Antibody Fv design against a Pseudomonadota restriction endonuclease

The target is a restriction endonuclease from Pseudomonadota, possibly a single domain of it: MPKKNTNARYRTEAFERQNGRCIYCDAQMWLGGALAQRAFGEAHGIRPRAARAFKATAEHLVPRQNGGRTDRDNIAAACRLCNMRRHRRKWQLTPEQFRAHVQRRLAAGRWR

The starting Fv, with its heavy chain (HC) and light chain (LC) each numbered sequentially: VH: QVQLQESGPGLVAPSQSLSITCTVSGFSLTTYNVNWVRQPPGKGLEWLGMIDYKGSTYYNSALKSRLSISKDNSKSQVFLKMNSLHTDDTARYYCARKRYGNLAYWGQGTTVTVSS VL: DIVLTQSPASLSASVGETVTITCRASGNVGVYLAWYQQKQGKSPQLLVYYAKVLADGVPSRFSGSGSGTQYSLKINSLQPDDFGSYYCQHNYRFPLTFGGGTKLEIK

Backbone model:
């Protein structure tokens, strides 16, 4: 029998709890396939390829490399851009520290 | 399977308080938010408020002073209380849960009539 | 608060006709605009989300469009099952609000 995708399930639960907003940048996110991506792009006046940055992803609050597990309390929803940039960093920030970083960059017009 | 079911008093006198219980199954109140919506007879839908998974509440601006939403996570129950009832509070009251950010799961609703 | 203004408030149409219902928002709601169908005596049902994505099981004769503050729902080739009330709703910010509704009647 196919195994349930736990990351996707907990990501979707978090998406609903967060009212569809990224935990770091507060942008509207989307879930679903190519139609949802295209709809997001049109609604926001951006190309579908650019809308990919706003897809909701499973965000490990404590990264796996730091002992974080895939459980409901450790998974939030973050847009693809914020998720990618947090986990690409040389020095890990806590979720709260990273949010503050993102919000400062957004206020300066330098996040997206 | 996600289900929501409302139960309420049916008939309530003006100036009294309304209490409605939403019993949920197929999901946990520690995981999902629950919304309340009402519909007066022959009229449109009106969002009343939401309680989030942490217990924080958000209310319709016009009704905020009279509304209180609470829950009991262990009983899978969400409660709507409205004070100082008027006859125009007569409506069908729904609880609903979101999917992909939209109210996809609705209860059957319960009718509350405010009348002497 | 974001106010959603639907028009028309009521509409009579024949089976096979095409109708369009509009929803104007008092502020930008982005992708978070939904449409609900409600048949008499029943709970509302999600019809369209993200302005134009059909909910599961919704026939392709329904289509949503719009962005910013102007949105519409189009129903091609009306069927008897399509008569009822239609509501737009935004999920952009609290408080959430519904449009006033459009009652679609058979003529």
């Amino acid at each position: 029998m196919p195994k349930k995708n736990t990351n996707a399930r907990y990501r979707t639960e978090a998406f609903e709890r967060q009212n569809g907003r990224c935990i770091y940048c507060d942008a509207q996110m989307w879930l679903g396939g190519a139609l949802a991506q295209r709809a997001f792009g049109e609604a926001h006046g951006i190309r579908p390829r650019a809308a990919r940055a706003f897809k909701a992803t499973a965000e490990h609050l404590v990264p796996r490399q730091n002992g974080g597990r895939t459980d409901r309390d450790n998974i939030a929803a973050a847009c693809r851009l914020c998720n990618m940039r947090r986990h690409r960093r040389k020095w890990q920030l806590t979720p709260e520290q990273f949010r503050a970083h993102v919000q400062r960059r957004l206020a300066a017009g330098r996040w997206r | 399977q996600v289900q929501l079911q409302e139960s309420g008093p049916g008939l309530v006198a003006p100036s009294q308080s309304l209490s409605i219980t939403c019993t949920v199954s197929g999901f946990s109140l520690t995981t999902y938010n629950v919304n309340w919506v009402r519909q007066p007879p022959g009229k449109g839908l009106e969002w009343l408020g939401m309680i989030d998974y942490k217990g924080s509440t958000y209310y319709n601006s016009a009704l905020k002073s009279r509304l209180s939403i609470s829950k009991d996570n262990s009983k899978s129950q969400v409660f709507l209380k409205m004070n100082s009832l008027h006859t125009d509070d007569t409506a069908r009251y729904y609880c609903a849960r979101k999917r992909y950010g939209n109210l996809a799961y609705w209860g059957q609703g319960t009718t509350v009539t405010v009348s002497s | 608060d974001i106010v959603l203004t639907q028009s028309p408030a009521s509409l009579s149409a024949s089976v096979g006709e095409t109708v369009t219902i509009t929803c104007r928002a008092s502020g930008n709601v982005g992708v978070y605009l939904a449409w609900y169908q409600q048949k008499q005596g029943k709970s509302p049902q999600l019809l369209v989300y993200y302005a134009k994505v059909l909910a599961d099981g919704v026939p392709s004769r329904f289509s949503g469009s719009g962005s910013g503050t102007q949105y519409s729902l189009k129903i091609n080739s009306l069927q008897p099952d399509d008569f009822g009330s239609y509501y737009c709703q935004h999920n952009y910010r609290f408080p959430l609000t519904f449009g006033g509704g459009t009652k679609l009647e058979i003529k």

All structures here are computed, and the effect of each sequence change is inferred from those predictions rather than measured.

The first candidate combines LC G30K in CDR-L1 with LC V53F in CDR-L2. The glycine grazes target Gln28, Ala43 and His44, and the valine grazes target Leu35, Ala36 and Ala39. Predicted affinity falls sharply, and the starting Fv remains the working design. No reliable pose emerges, perhaps because these sites lack room for larger side chains.

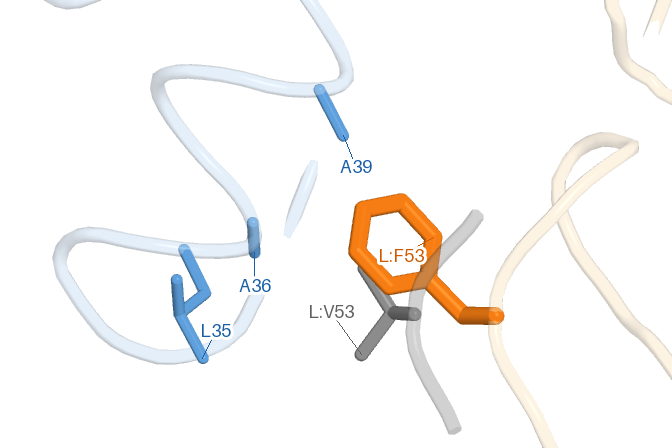
LC V53F beside target Leu35, Ala36 and Ala39, with the old side chain gray, the new one orange and target residues blue. Here and below, any dashes link polar atoms that lie close in one sampled model; the discussion ignores those that don't recur across predictions.

HC Y100K and LC K52Y come next. The CDR-H3 tyrosine rests on target Thr12 and Leu31 and hydrogen-bonds through its backbone to Glu16, while the CDR-L2 lysine touches target Ala39 and forms a salt bridge with Glu42. The pair is predicted to be very harmful and is dropped. With the pose uncertain, lost aromatic packing is only one possible cause.

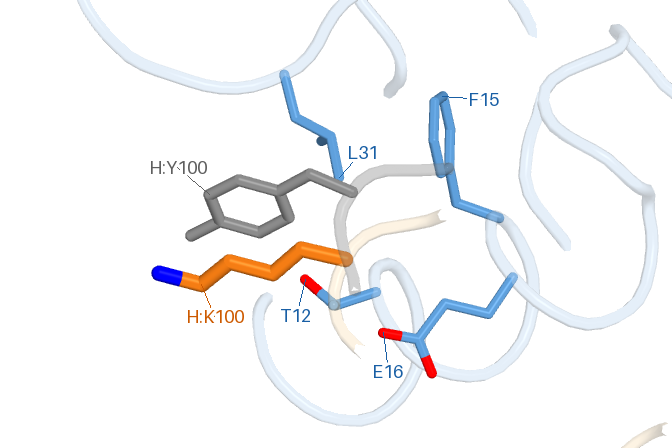
HC Y100K with target Thr12, Phe15, Glu16 and Leu31.

LC Y32F and LC Y50L replace tyrosines that hydrogen-bond to the target backbone, the former at Gly20 and Met29, the latter at Leu31. They also lie against target Gly20 and Gln28, and Trp30 and Ala36, respectively. The modelled interface deteriorates badly, so both tyrosines stay. There is no dependable pose, but neither new side chain has a hydroxyl to offer those backbone groups.

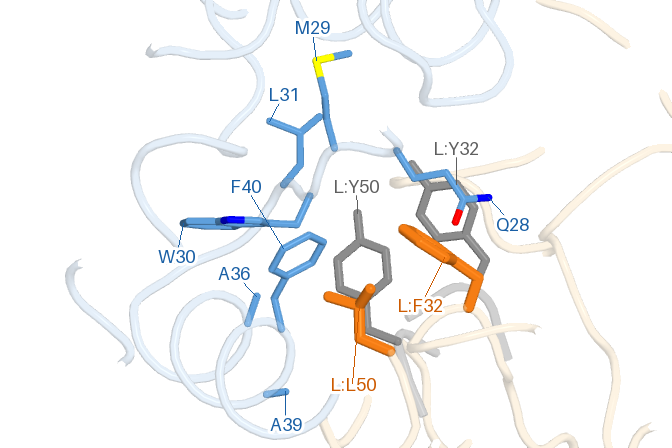
LC Y32F and Y50L with target Gln28 through Leu31, Ala36, Ala39 and Phe40.

Another candidate pairs HC R99K, where the arginine just brushes target Glu16, with LC G30R, at the glycine near target Gln28, Ala43 and His44. It is predicted to bind far worse and is set aside, with no settled pose. Both long, positive replacements of LC Gly30 accompany steep losses, suggesting a need for a small residue, though neither is tested alone.

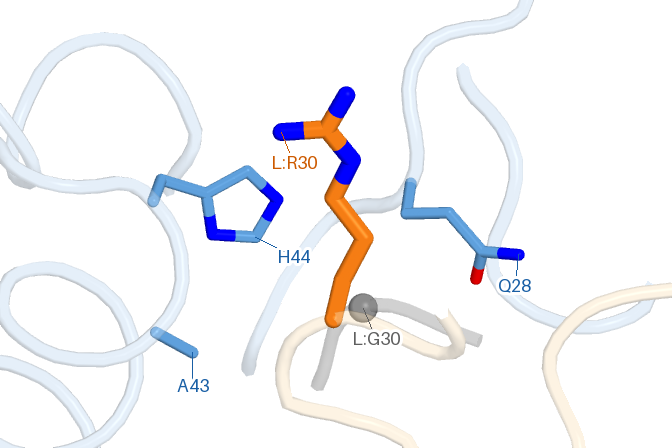
LC G30R with target Gln28, Ala43 and His44.

HC T31S shortens a CDR-H1 threonine touching target Glu13 and Arg72. With it, LC V31P replaces a valine that contacts target Gln28, Phe40, Ala43 and His44 and makes backbone hydrogen bonds to Gln28 and His44. Predicted affinity falls steeply, and neither is kept. The complex is not reliably modelled; proline, which lacks a backbone NH and constrains the loop, is a plausible cause.

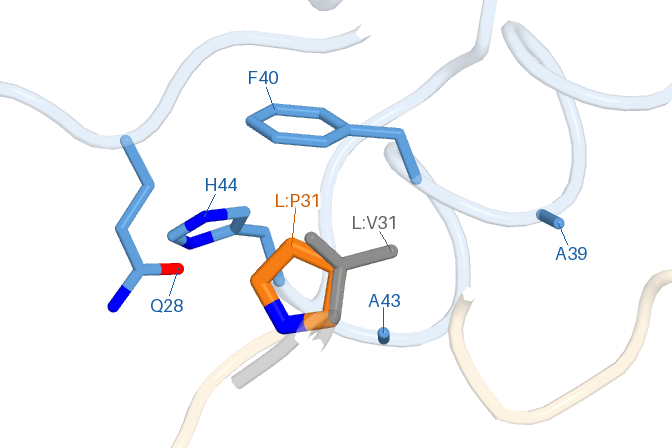
LC V31P with target Gln28, Ala39, Phe40, Ala43 and His44.

HC T31N changes the same threonine, alongside HC K98R at a lysine that skims target Glu16 and Asn19. The modelled interface deteriorates, and the working design stands. The asparagine keeps the threonine's contacts, and the arginine hydrogen-bonds to target Asn19. However, HC Tyr100 leaves target Thr12, and LC Val29 and Val31 lose their backbone bonds to target Gln28, which may outweigh the gain.

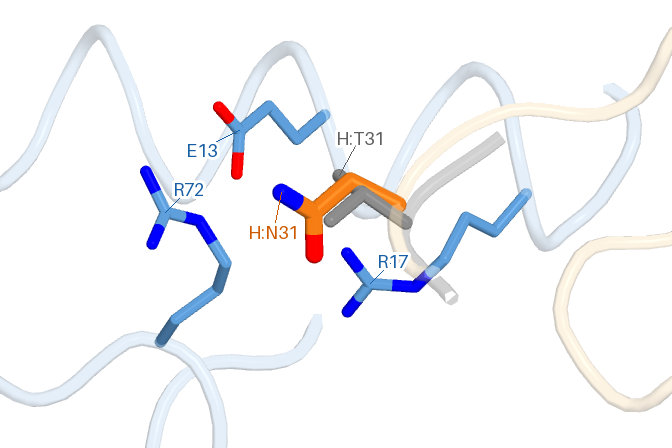
HC T31N with target Glu13, Arg17 and Arg72.

LC V53D alters the valine near target Leu35, Ala36 and Ala39, and LC F94W enlarges a CDR-L3 ring lying on target Asn19. Together they are predicted to be very harmful and are discarded. No trustworthy pose results, although a carboxylate would probably sit poorly against that nonpolar stretch of helix.

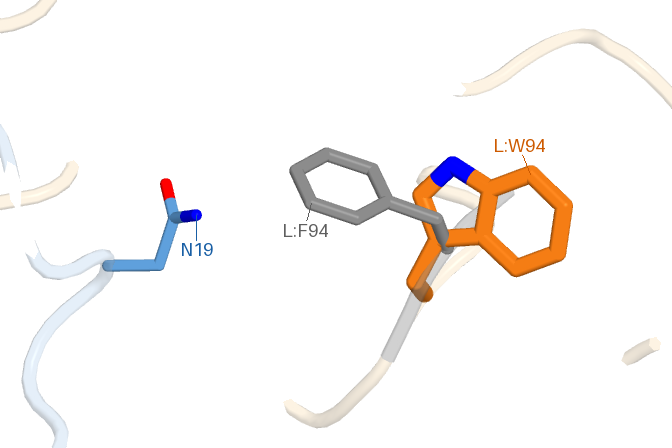
LC F94W with target Asn19.

HC R99D reverses the charge next to target Glu16, while LC Y32F again alters the tyrosine bonded to target Gly20 and Met29. This candidate is predicted to bind much worse and is not adopted. Its pose is unresolved, but repulsion between the aspartate and target Glu16 could contribute.

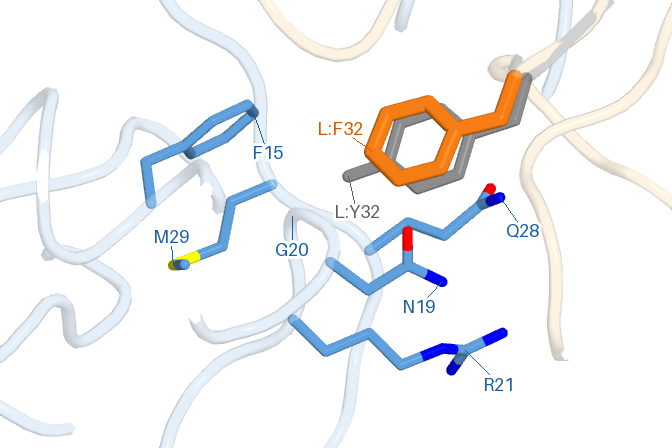
LC Y32F with target Phe15, Asn19, Gly20, Arg21, Gln28 and Met29.

LC Y32F is then paired with LC V29I, at a valine whose backbone bonds to target Gln28. The combination is predicted to be harmless but no better, so the working design stays. The phenylalanine gives up the tyrosine's hydrogen bonds and lies on target Gln28 and Phe40; the isoleucine makes no steady contact. LC Val31 loses its bond to target Gln28 but reaches Ala39, and HC Asn33 gains bonds to target Glu16 and Asn19. These gains may compensate, so the missing hydroxyl alone need not explain the earlier losses.

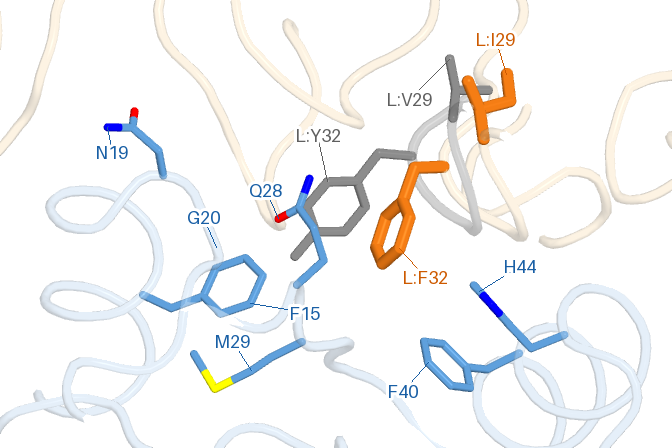
LC Y32F and V29I with target Phe15, Asn19, Gly20, Gln28, Met29, Phe40 and His44.

LC K52R replaces the lysine paired with target Glu42. LC Y92Q replaces a CDR-L3 tyrosine that rests on target Gln28 and bonds through its backbone to Arg21. Predicted affinity rises, and this becomes the working design. The arginine preserves the lysine's contacts, while the glutamine keeps the backbone bond and adds side-chain hydrogen bonds to target Arg21 and Gln28. That polar match is the likelier source of the gain, though it is not isolated.

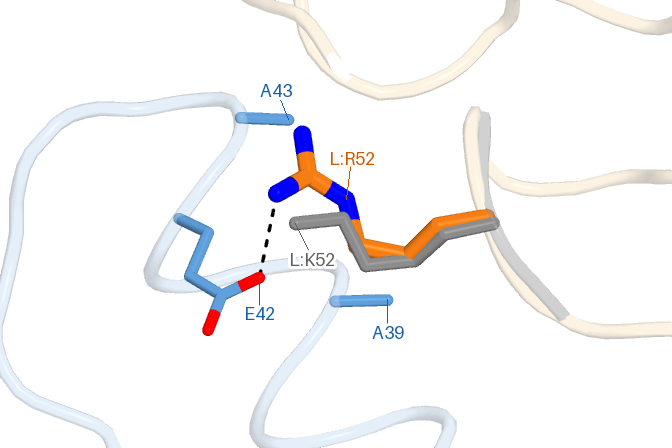
LC K52R with target Ala39, Glu42 and Ala43.

The next candidate carries HC T31I, at the threonine touching target Glu13, and HC Y53E, at a CDR-H2 tyrosine lying against target Arg17. It is predicted to bind worse and is dropped. The isoleucine touches target Glu13 and Arg72 and makes a backbone bond to Arg17. The glutamate contacts target Arg17 without forming a salt bridge, so it may sacrifice a broad aromatic surface for little return.

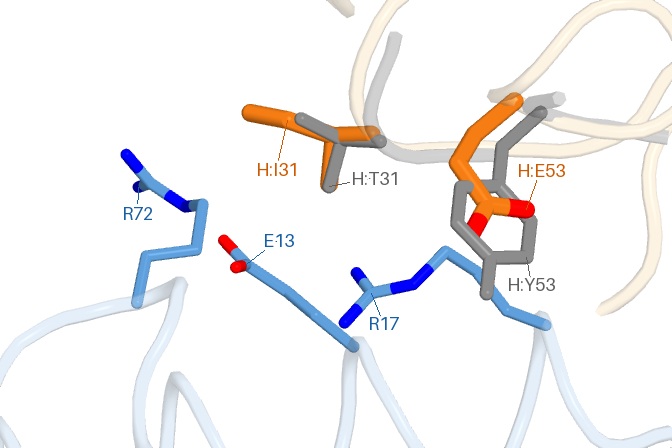
HC T31I and Y53E with target Glu13, Arg17 and Arg72.

HC N102Q changes a CDR-H3 residue with no steady target contact, and LC R52L replaces the arginine that touches target Ala39 and pairs with Glu42. The modelled interface improves, and both are carried forward. The glutamine also stays clear of the target. The leucine still touches target Ala39 and Glu42, and LC Val53 settles against target Leu35. The salt bridge appears dispensable, perhaps because this helix rewards nonpolar contact.

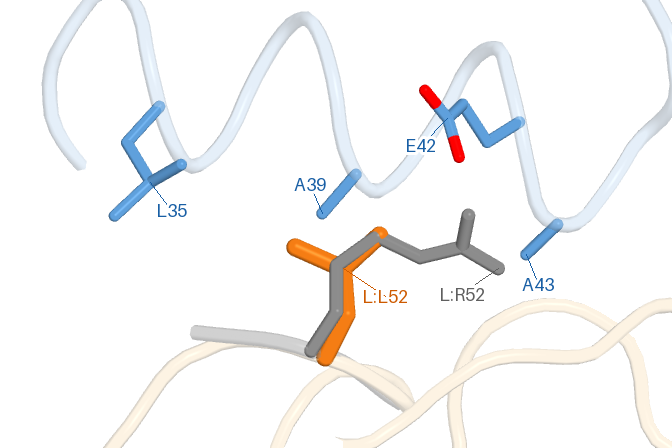
LC R52L with target Leu35, Ala39, Glu42 and Ala43.

HC T31W is tried with LC V31K. The threonine now touches target Glu13 and makes a backbone bond to Arg17; the valine sits among target Gln28, Phe40, Ala43 and His44. Predicted affinity falls a long way, and both are rejected. No credible pose is found, but tryptophan adds considerable bulk, and lysine would bring charge into a partly nonpolar site.

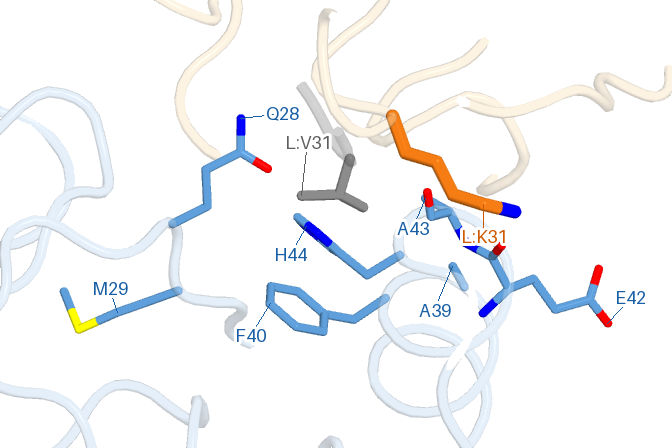
LC V31K laid onto the earlier design's pose, with target Gln28, Met29, Ala39, Phe40, Glu42, Ala43 and His44.

HC N33V and LC Y32Q both replace residues bonded to the target backbone, the asparagine at Arg17 and the tyrosine at Gly20 and Met29. The modelled interface deteriorates severely, leaving the working design unchanged. Although the pose is uncertain, valine's side chain cannot hydrogen-bond, and glutamine probably cannot reproduce the ring's fit.

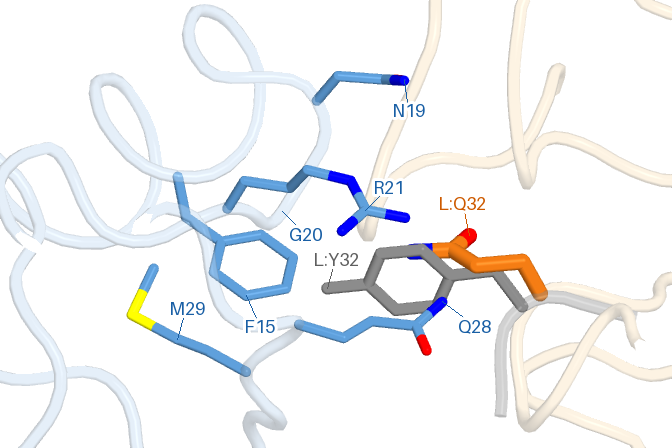
LC Y32Q with target Phe15, Asn19, Gly20, Arg21, Gln28 and Met29.

HC Y32I replaces a CDR-H1 ring lying on target Glu13 and Glu16, and HC G101P replaces a glycine whose backbone bonds to that same Glu16. The pair is predicted to be very harmful and is not kept. There is no firm pose to inspect, but proline would remove the backbone NH that likely donates this bond.

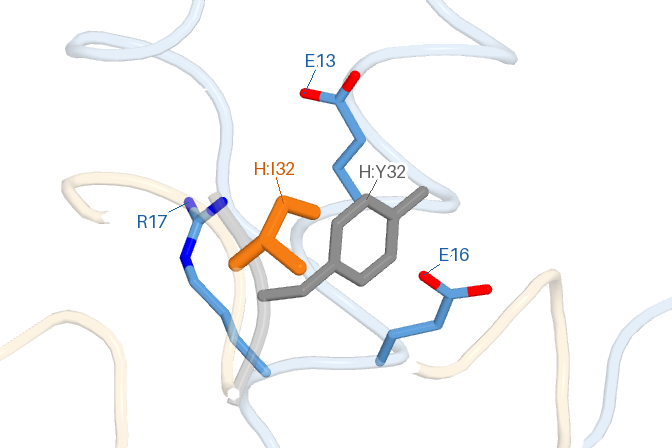
HC Y32I with target Glu13, Glu16 and Arg17.

LC Y32W enlarges the tyrosine bonded to target Gly20 and Met29, while LC Q92Y reverts the glutamine bonded to target Arg21 and Gln28. The candidate is predicted to bind far worse and is discarded. The tryptophan contacts target Phe15, Gly20 and Gln28 without hydrogen-bonding, and the restored tyrosine keeps only its backbone bond and packing. Losing polar contacts at both sites probably explains the drop.

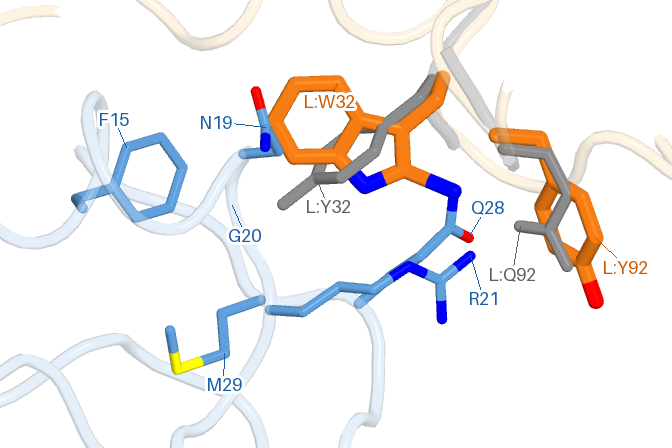
LC Y32W and Q92Y with target Phe15, Asn19, Gly20, Arg21, Gln28 and Met29.

HC T31R changes the threonine beside target Glu13 and Arg17, and LC Y32D changes the tyrosine that reaches target Gly20 and Met29. Predicted affinity falls, and the working design is retained. The new arginine lies against target Arg72, where like charges probably repel. The short aspartate hydrogen-bonds to target Gln28 but loses the tyrosine's bonds to the backbone.

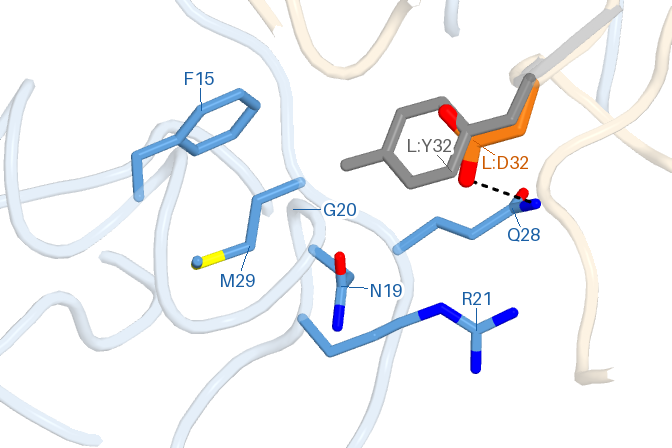
LC Y32D with target Phe15, Asn19, Gly20, Arg21, Gln28 and Met29.

LC A51I enlarges a CDR-L2 alanine with no steady target contact, and LC Q92D replaces the glutamine bonded to target Arg21 and Gln28. The pair is predicted to be helpful and enters the working design. The aspartate forms a salt bridge with target Arg21 while keeping the backbone bond and the bond to Gln28; the isoleucine only grazes target Ala43. Nearby packing shifts, with gains at target Ala36 and Ala39 and losses at Gln28, Glu42 and Ala43. The charge pair is the likeliest benefit, though it is not tested alone.

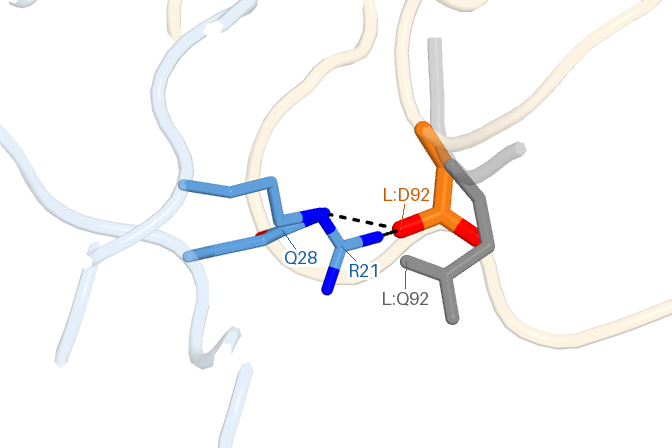
LC Q92D with target Arg21 and Gln28.

The best design overall carries HC N102Q and LC A51I, K52L and Y92D. Its interface is confidently modelled, and it is predicted to bind far better than the starting Fv: VH: QVQLQESGPGLVAPSQSLSITCTVSGFSLTTYNVNWVRQPPGKGLEWLGMIDYKGSTYYNSALKSRLSISKDNSKSQVFLKMNSLHTDDTARYYCARKRYGQLAYWGQGTTVTVSS VL: DIVLTQSPASLSASVGETVTITCRASGNVGVYLAWYQQKQGKSPQLLVYYILVLADGVPSRFSGSGSGTQYSLKINSLQPDDFGSYYCQHNDRFPLTFGGGTKLEIK

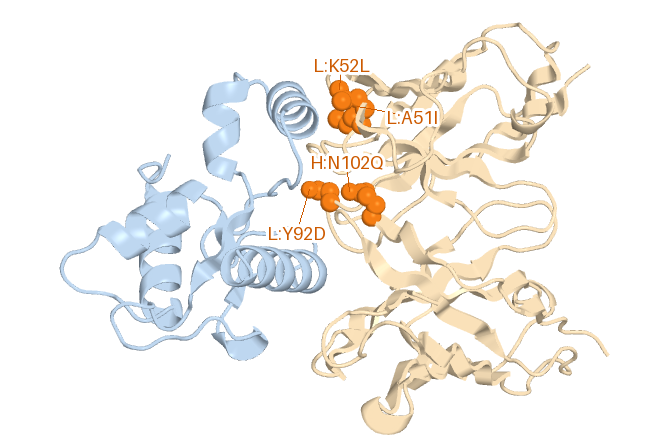
The whole final complex, with the target pale blue, the binder pale orange and side chains that differ from the start shown as orange spheres.

Against this target, the predictions favor a small polar residue, ideally acidic, at LC 92, facing target Arg21 and Gln28. They favor aliphatic side chains at LC 31, 52 and 53, along the target helix from Leu35 to Ala43, with no need for a salt bridge to Glu42. Tyrosines at LC 32 and 50 bond to the target backbone at Gly20, Met29 and Leu31, and phenylalanine at LC 32 is tolerated in only one pairing. Around target Glu13, Glu16 and Arg17, the favored arrangement keeps HC Thr31, Tyr32, Asn33 and Tyr53, together with the backbone bonds from HC Tyr100 and Gly101.

The predictions disfavor proline at LC 31 or HC 101, long positive side chains at LC 30 or 31, and like charges facing target Glu16 or Arg72. Because every candidate changes two positions, these preferences are inferences from paired replacements.